# Reading a nanobody interface, one mutation at a time

The starting design is a nanobody (VHH) that sits against an anti-sigma factor antagonist from Micromonospora, using its three CDR loops and part of its framework.

Target sequence: MGQHSDRFHVEITVGDQVVDVRAVGEIDIATVGSFRAALWAAPARPLLRLDLSGVRVLSAAAVRTLIAAHLRVRARGGELVLVDPDPVVARVLRAAGLHRVLPVRQSATVATAGVTELVPA

Starting nanobody: EVQLVESGGGLVQAGGSLRLSCAASGFTIDDRRTYWYRQAPGKEREWVAAIRPDGSTNYADSVKGRFTISRDNSKNTVYLQMNSLKPEDTAVYYCNVAKIEFYVIGESYWGQGTQVTVSS

A model of the two together, with the target as the first chain:
Amino acid sequence: MGQHSDRFHVEITVGDQVVDVRAVGEIDIATVGSFRAALWAAPARPLLRLDLSGVRVLSAAAVRTLIAAHLRVRARGGELVLVDPDPVVARVLRAAGLHRVLPVRQSATVATAGVTELVPA
Amino acid sequence: EVQLVESGGGLVQAGGSLRLSCAASGFTIDDRRTYWYRQAPGKEREWVAAIRPDGSTNYADSVKGRFTISRDNSKNTVYLQMNSLKPEDTAVYYCNVAKIEFYVIGESYWGQGTQVTVSS
């Protein structure tokens, strides 16, 4: 519990319009419970941005969690967007067909707030 | 001038009804999402209801079946019909109108809030 930051952790920032969730590490059968708990703890906002740039492993269990999170976010009036997966994680997302269900974007540097022209999937 | 004004709050007995209005001027609401939030004293702001540009709606579990969000584009106004009110619905209610384009939050406006008090 207290010292597993190298394996997996989540950072959540709650704004008025956006909840930013940054996932770091490996999301597999051993860690997916923590991943789900963090996503479910996020309050409802118009946009939930899940930053995957620090994710090294995305398992099939994590993919199922993302599908469930997508449905839950939409049921709460919002949209889930996946941001900046590395090429390996992006390939897992495409193979699972997630790009057809919810947006997967790459960020680009912009002058305001560091957010971001999004590249279409 | 851009304004978003809530009205319709007040004191009501448990089991009663109120209709809140969120009237916009200076911009149109038809291509924007409208959210209702509420905040009770000492608590965090919680989401209540949403309506999307296509007219689809979503509700928090705590209000589902009792509250109805609707939009009248000709009056540039969003409504929250609140039925079967309970003391736990007591809060300041805020509307938020936001444009979401390509998964980026564009212009976002908040009303000043309207107090709803439900006596037991």

Residues are numbered sequentially along each chain, not by an antibody convention. All structures and binding effects here are computed predictions, not measurements.

CDR1 and CDR2 meet the target's R74 to E79 stretch, where a helix ends and turns into a strand. CDR3 spreads across target Q17, P46, L47, V81 and L118, among others, while the framework reaches target D16, A44 and R76. Each variant carries one nanobody mutation and is compared with the parent, the best design so far.

## 1. Y35V

Which word fits the Y35V variant's predicted binding: stronger or weaker?

Result: Much weaker. In the parent, Y35 of CDR1 rests against target P46 and G77 and hydrogen-bonds to the G77 backbone. The variant has no reliable modelled placement, but valine probably falls short because it lacks tyrosine's reach and hydroxyl.

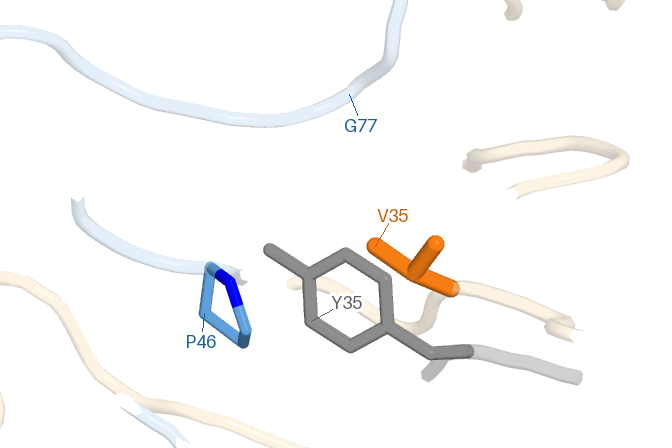
Y35V beside target P46 and G77, with the old side chain gray, the new one orange and target residues blue. Each close-up shows one of several predicted models, with close polar atoms joined by dashes; some don't hold up in repeat predictions, and the text doesn't count them.

## 2. A98D

Is binding predicted to be tighter or looser after A98D?

Result: Far looser. A98 of CDR3 only grazes target Q17, and no trustworthy complex emerges with aspartate. One possibility is that this spot cannot accommodate a larger, charged group.

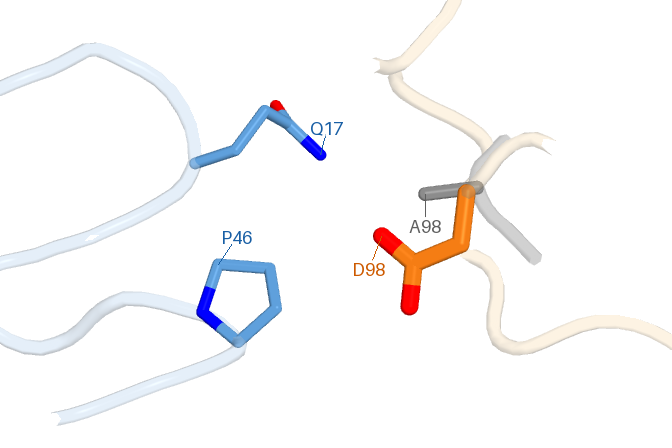
A98D laid onto the parent's pose, with target Q17 and P46.

## 3. R52Y

Before R52Y goes on an order sheet, is it predicted to hurt binding?

Result: Yes, badly. R52 of CDR2 forms a salt bridge with target E79, hydrogen-bonds to the backbone of R74 and G78, and lies against G77. The variant's placement is uncertain. Arginine's polar network seems to outweigh any repulsion from nearby target R74.

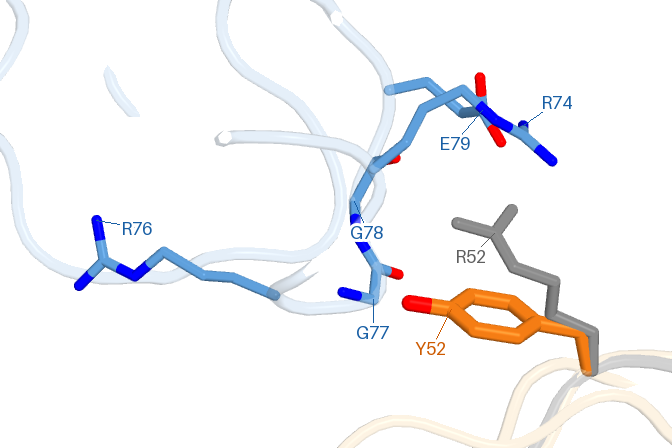
R52Y laid onto the parent's pose, with target R74, R76, G77, G78 and E79.

## 4. Y103R

Is the computed effect of Y103R on affinity enhancing, neutral or detrimental?

Result: Strongly detrimental. Y103 of CDR3 lies across target E79, V81 and P103. The variant yields no dependable pose, but a flexible, charged chain is plausibly a poor substitute for a ring on this partly nonpolar surface.

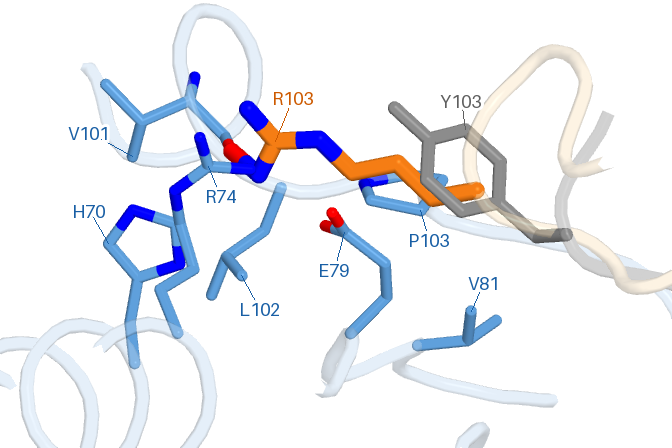
Y103R with target residues including R74, E79, V81 and P103.

## 5. S108L

Should we expect stronger or weaker binding from the S108L variant?

Result: Much weaker. S108 of CDR3 hydrogen-bonds to target Q17. Leucine may be too bulky for this position, though there is no reliable structure of the variant to confirm crowding.

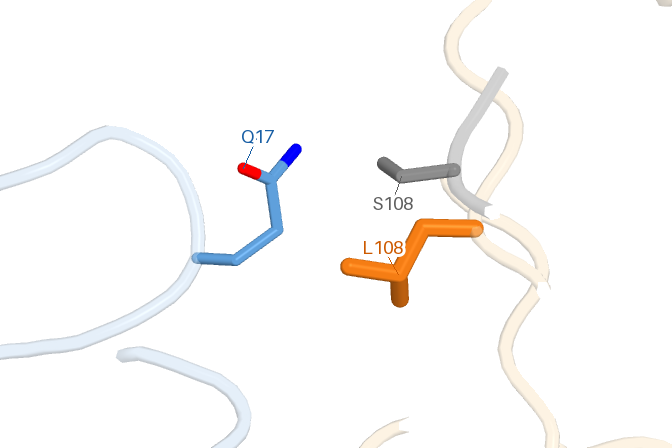
S108L beside target Q17.

## 6. N96I

Does modelled binding become tighter or looser after N96I?

Result: Far looser. N96 of CDR3 also hydrogen-bonds to target Q17, which an isoleucine side chain cannot do. With the variant's pose unresolved, either the lost amide or the branched shape could be responsible. The starting design is still the parent.

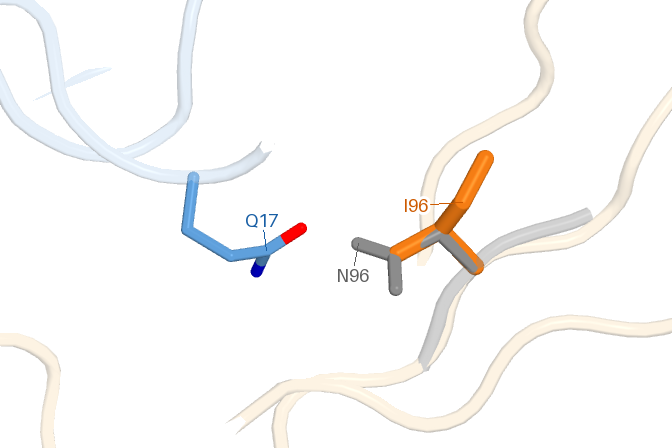
N96I laid onto the parent's pose, with target Q17.

## 7. F102N

Would F102N be expected to hurt binding to the target?

Result: No, it helps. F102 of CDR3 hardly reaches target L118, whereas asparagine hydrogen-bonds to that residue's backbone. Trading a little-used hydrophobic ring for a polar group with a partner likely explains the gain. F102N is carried forward in the new parent.

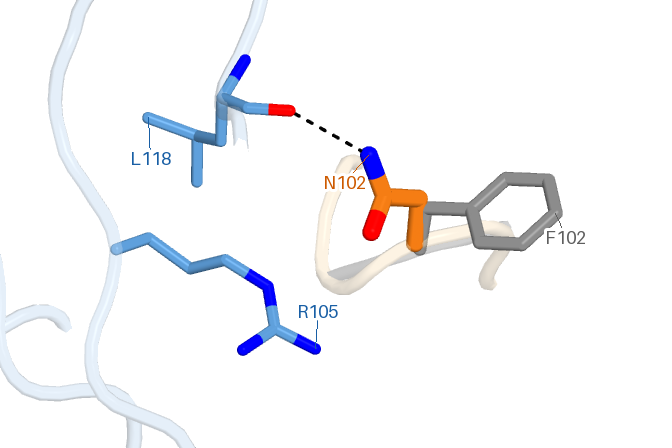
F102N with target R105 and L118.

## 8. Y103F

How would you classify Y103F for predicted affinity: enhancing, neutral or detrimental?

Result: Neutral. In this parent, nanobody Y103 contacts target L47, E79, V81, P103 and R105, and phenylalanine keeps all but L47. The ring appears to matter more than the hydroxyl. The parent keeps its tyrosine.

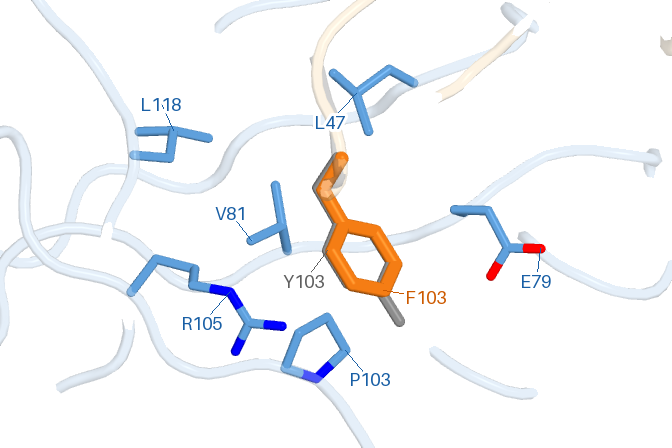
Y103F with target L47, E79, V81, P103, R105 and L118.

## 9. N102Y

Pick the word for the N102Y variant's computed binding: stronger or weaker?

Result: Weaker. Nanobody N102's hydrogen bond to the target L118 backbone disappears, and tyrosine merely brushes target R105. Like the original phenylalanine, this ring seems to find little to rest on, so N102 stays.

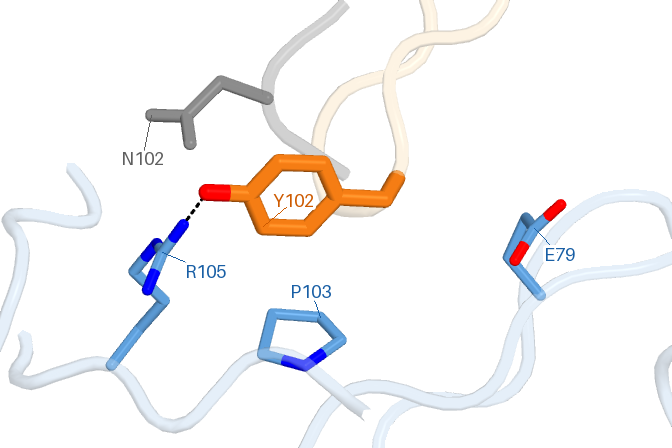
N102Y with target E79, P103 and R105, the parent laid onto the variant's pose.

## 10. R33Y

Tighter or looser predicted binding after R33Y?

Result: Tighter. R33 of CDR1 lies against target E79 and forms a salt bridge with it. Tyrosine keeps the packing and offers a hydrogen bond instead, while framework W110 gains a hydrogen bond to target Q17. Since nanobody R52 already pairs with E79, a neutral, more rigid donor may suit this spot better than another positive charge. R33Y joins F102N in the parent.

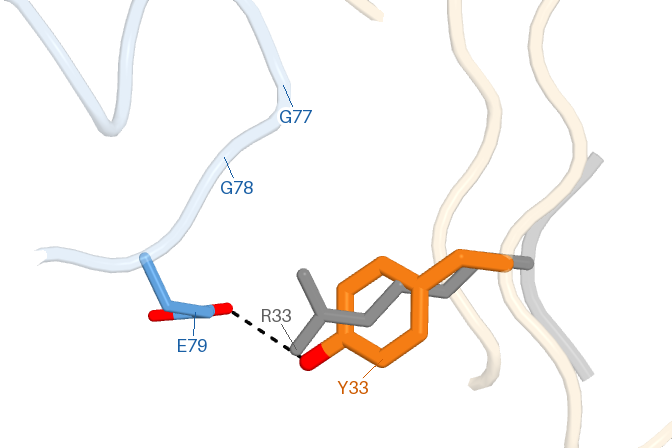
R33Y with target G77, G78 and E79.

## 11. R52Y

With Y33 and N102 in the nanobody, is R52Y predicted to hurt binding?

Result: Yes, severely. A hydrogen bond to the target G77 backbone replaces arginine's network with R74, G78 and E79. Nanobody Y33 also loses its hold on E79, and Y35 its hydrogen bond to G77, although framework W47 gains contact with G77. This suggests that R52 helps to seat CDR1 as well.

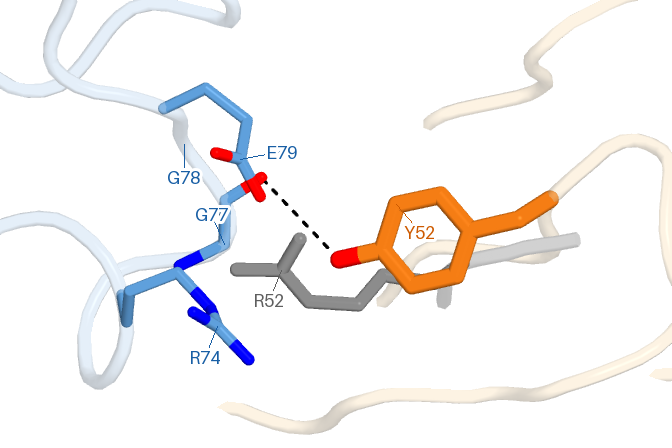
R52Y with target R74, G77, G78 and E79.

## 12. Y35T

Is Y35T enhancing, neutral or detrimental for modelled affinity?

Result: Strongly detrimental. Threonine makes no lasting target contact where tyrosine reaches P46 and G77. Nanobody W47 gains a hydrogen bond to the target R76 backbone, but W110 loses its bond to target Q17. Taken with Y35V, this suggests that short side chains cannot span the gap, with or without a hydroxyl.

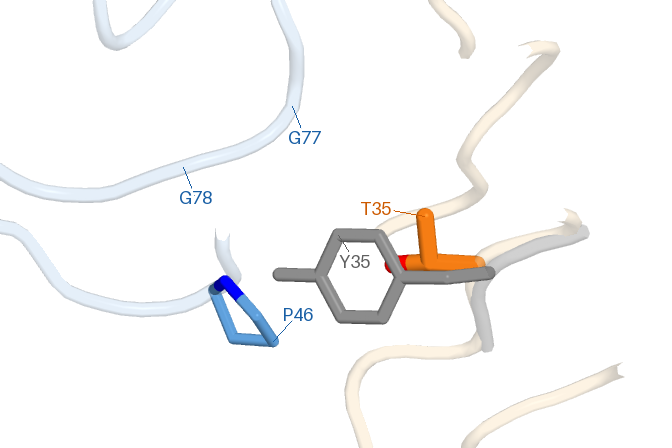
Y35T with target P46, G77 and G78.

## 13. Y103I

Stronger or weaker: which describes the Y103I variant's expected binding?

Result: Weaker. Isoleucine keeps target V81 and R105 and adds S107 and a backbone hydrogen bond with R49, but gives up E79 and P103. Nanobody R52 gains packing against target R74, while N102 loses its bond to target L118, and S108 and W110 lose contacts with target Q17. A flat ring may seat CDR3 better than a branched chain does.

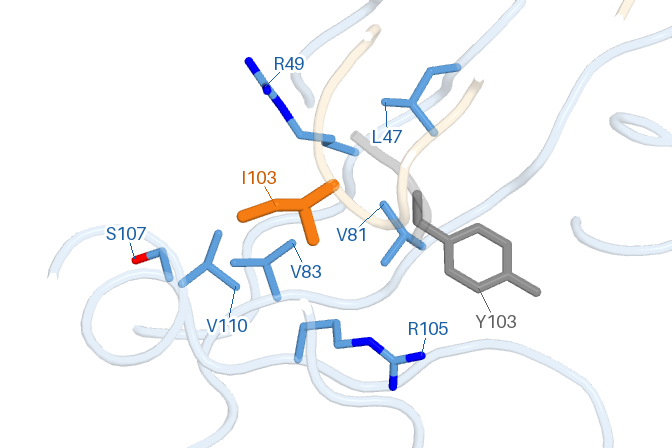
Y103I with target residues including R49, V81, R105 and S107.

## 14. V104I

Is computed binding tighter or looser after V104I?

Result: Neither, really. V104 of CDR3 leans on target L118, and the longer isoleucine touches E117 as well. The added contact brings no clear benefit, so valine stays.

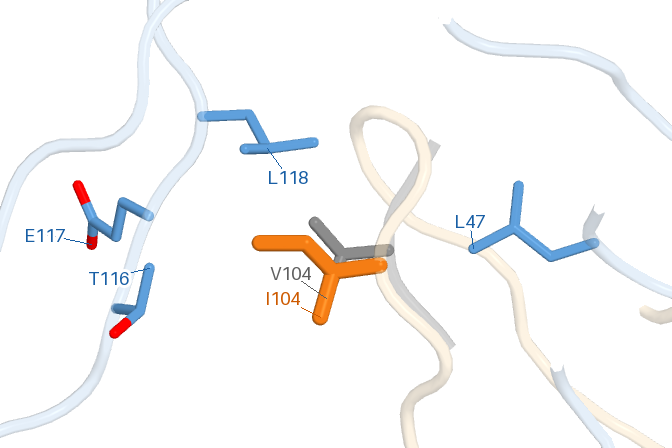
V104I with target L47, T116, E117 and L118.

## 15. Y103F

Before ordering Y103F on the current parent, should we expect it to hurt binding?

Result: No, it is essentially neutral. Either ring covers target E79, V81, P103 and R105, again suggesting that the hydroxyl is dispensable. The parent is unchanged.

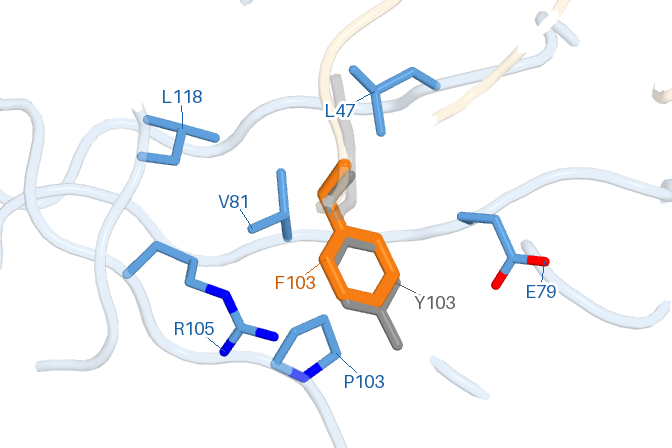
Y103F with target L47, E79, V81, P103, R105 and L118.

## 16. R52I

Classify the predicted effect of R52I on affinity: enhancing, neutral or detrimental?

Result: Strongly detrimental. Isoleucine holds no steady contact with the target, so the E79 salt bridge and the backbone bonds to R74 and G78 vanish. Nanobody Y33 also lets go of E79, and N102 loses a hydrogen bond it makes to target R105 in this parent. Arginine's reach, charge and donor groups appear hard to replace.

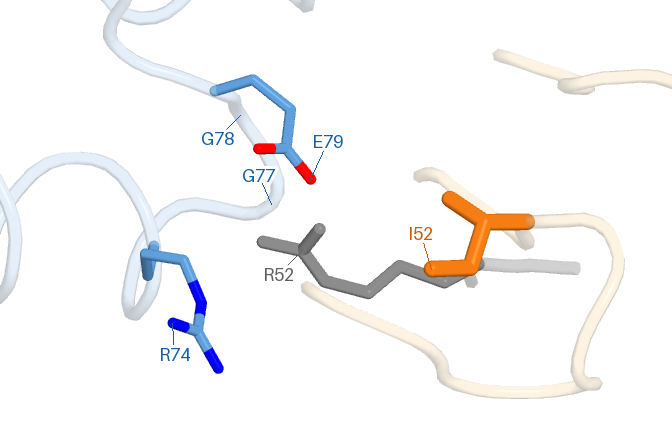
R52I with target R74, G77, G78 and E79.

## 17. S108A

Is the S108A variant's modelled binding stronger or weaker?

Result: Stronger. Alanine still nestles against target Q17, although the hydrogen bonds to Q17 from nanobody S108 and W110 are lost. Elsewhere, nanobody Y35 gains packing against target A44 and R45 and a hydrogen bond to that arginine's backbone. Set beside S108L, this suggests that small size matters more here than hydrogen bonding, perhaps by letting the nanobody settle closer. S108A is carried forward.

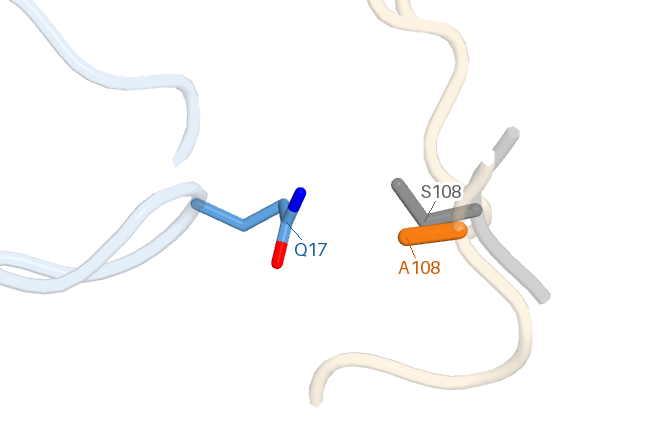
S108A beside target Q17.

## 18. N102Y

On this new parent, is predicted binding tighter or looser after N102Y?

Result: Looser. Nanobody N102 hydrogen-bonds to target R105 and the L118 backbone, whereas tyrosine only skims L118. Nanobody Y35 also loses contact with target A44. The compact amide again seems the better fit, and it stays.

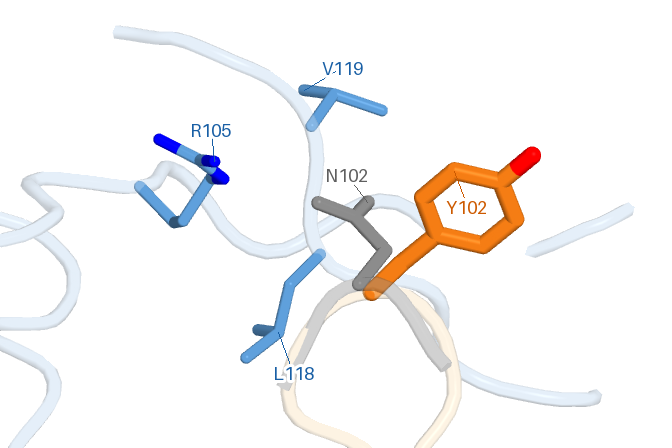
N102Y with target R105, L118 and V119.

## What this target wants from a binder

The best design carries R33Y, F102N and S108A. It is predicted to bind far better than the starting nanobody, and its interface is modelled with confidence.

Final nanobody: EVQLVESGGGLVQAGGSLRLSCAASGFTIDDRYTYWYRQAPGKEREWVAAIRPDGSTNYADSVKGRFTISRDNSKNTVYLQMNSLKPEDTAVYYCNVAKIENYVIGEAYWGQGTQVTVSS

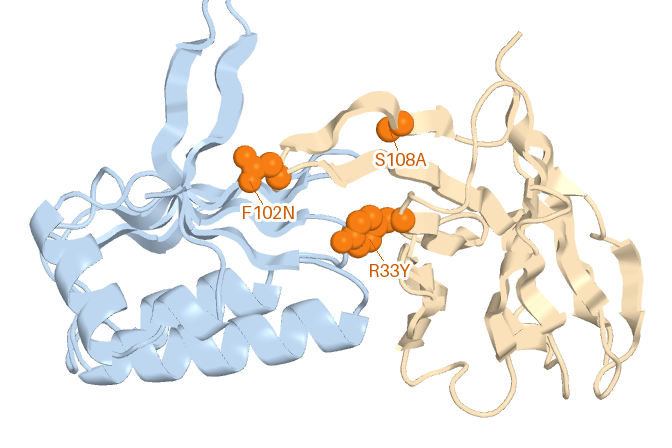
The final complex, with the target pale blue, the nanobody pale orange and the side chains changed by R33Y, F102N and S108A as orange spheres.

Around the target's R74 to E79 turn, the predictions favor long side chains that donate hydrogen bonds to exposed backbone and to E79. On the nanobody, that means arginine at 52, tyrosine at 35, whose ring also covers target A44 to P46, and tyrosine over arginine at 33.

In CDR3, they favor an aromatic ring at 103, tyrosine or phenylalanine, over the surface around target V81. Beside it, asparagine at 102 supplies hydrogen bonds to target R105 and L118, while 104 accepts valine or isoleucine. Facing target Q17, they favor compact residues: asparagine at 96 and alanine at 98 and 108. Nanobody R45, W47, N58, I100, I105 and W110 also contact the target, but no variant tests them.

The predictions argue against shortening nanobody position 35, replacing the arginine at 52, putting a ring at 102 or removing the one at 103. They also disfavor aspartate or bulky hydrophobic side chains at the positions tested around target Q17.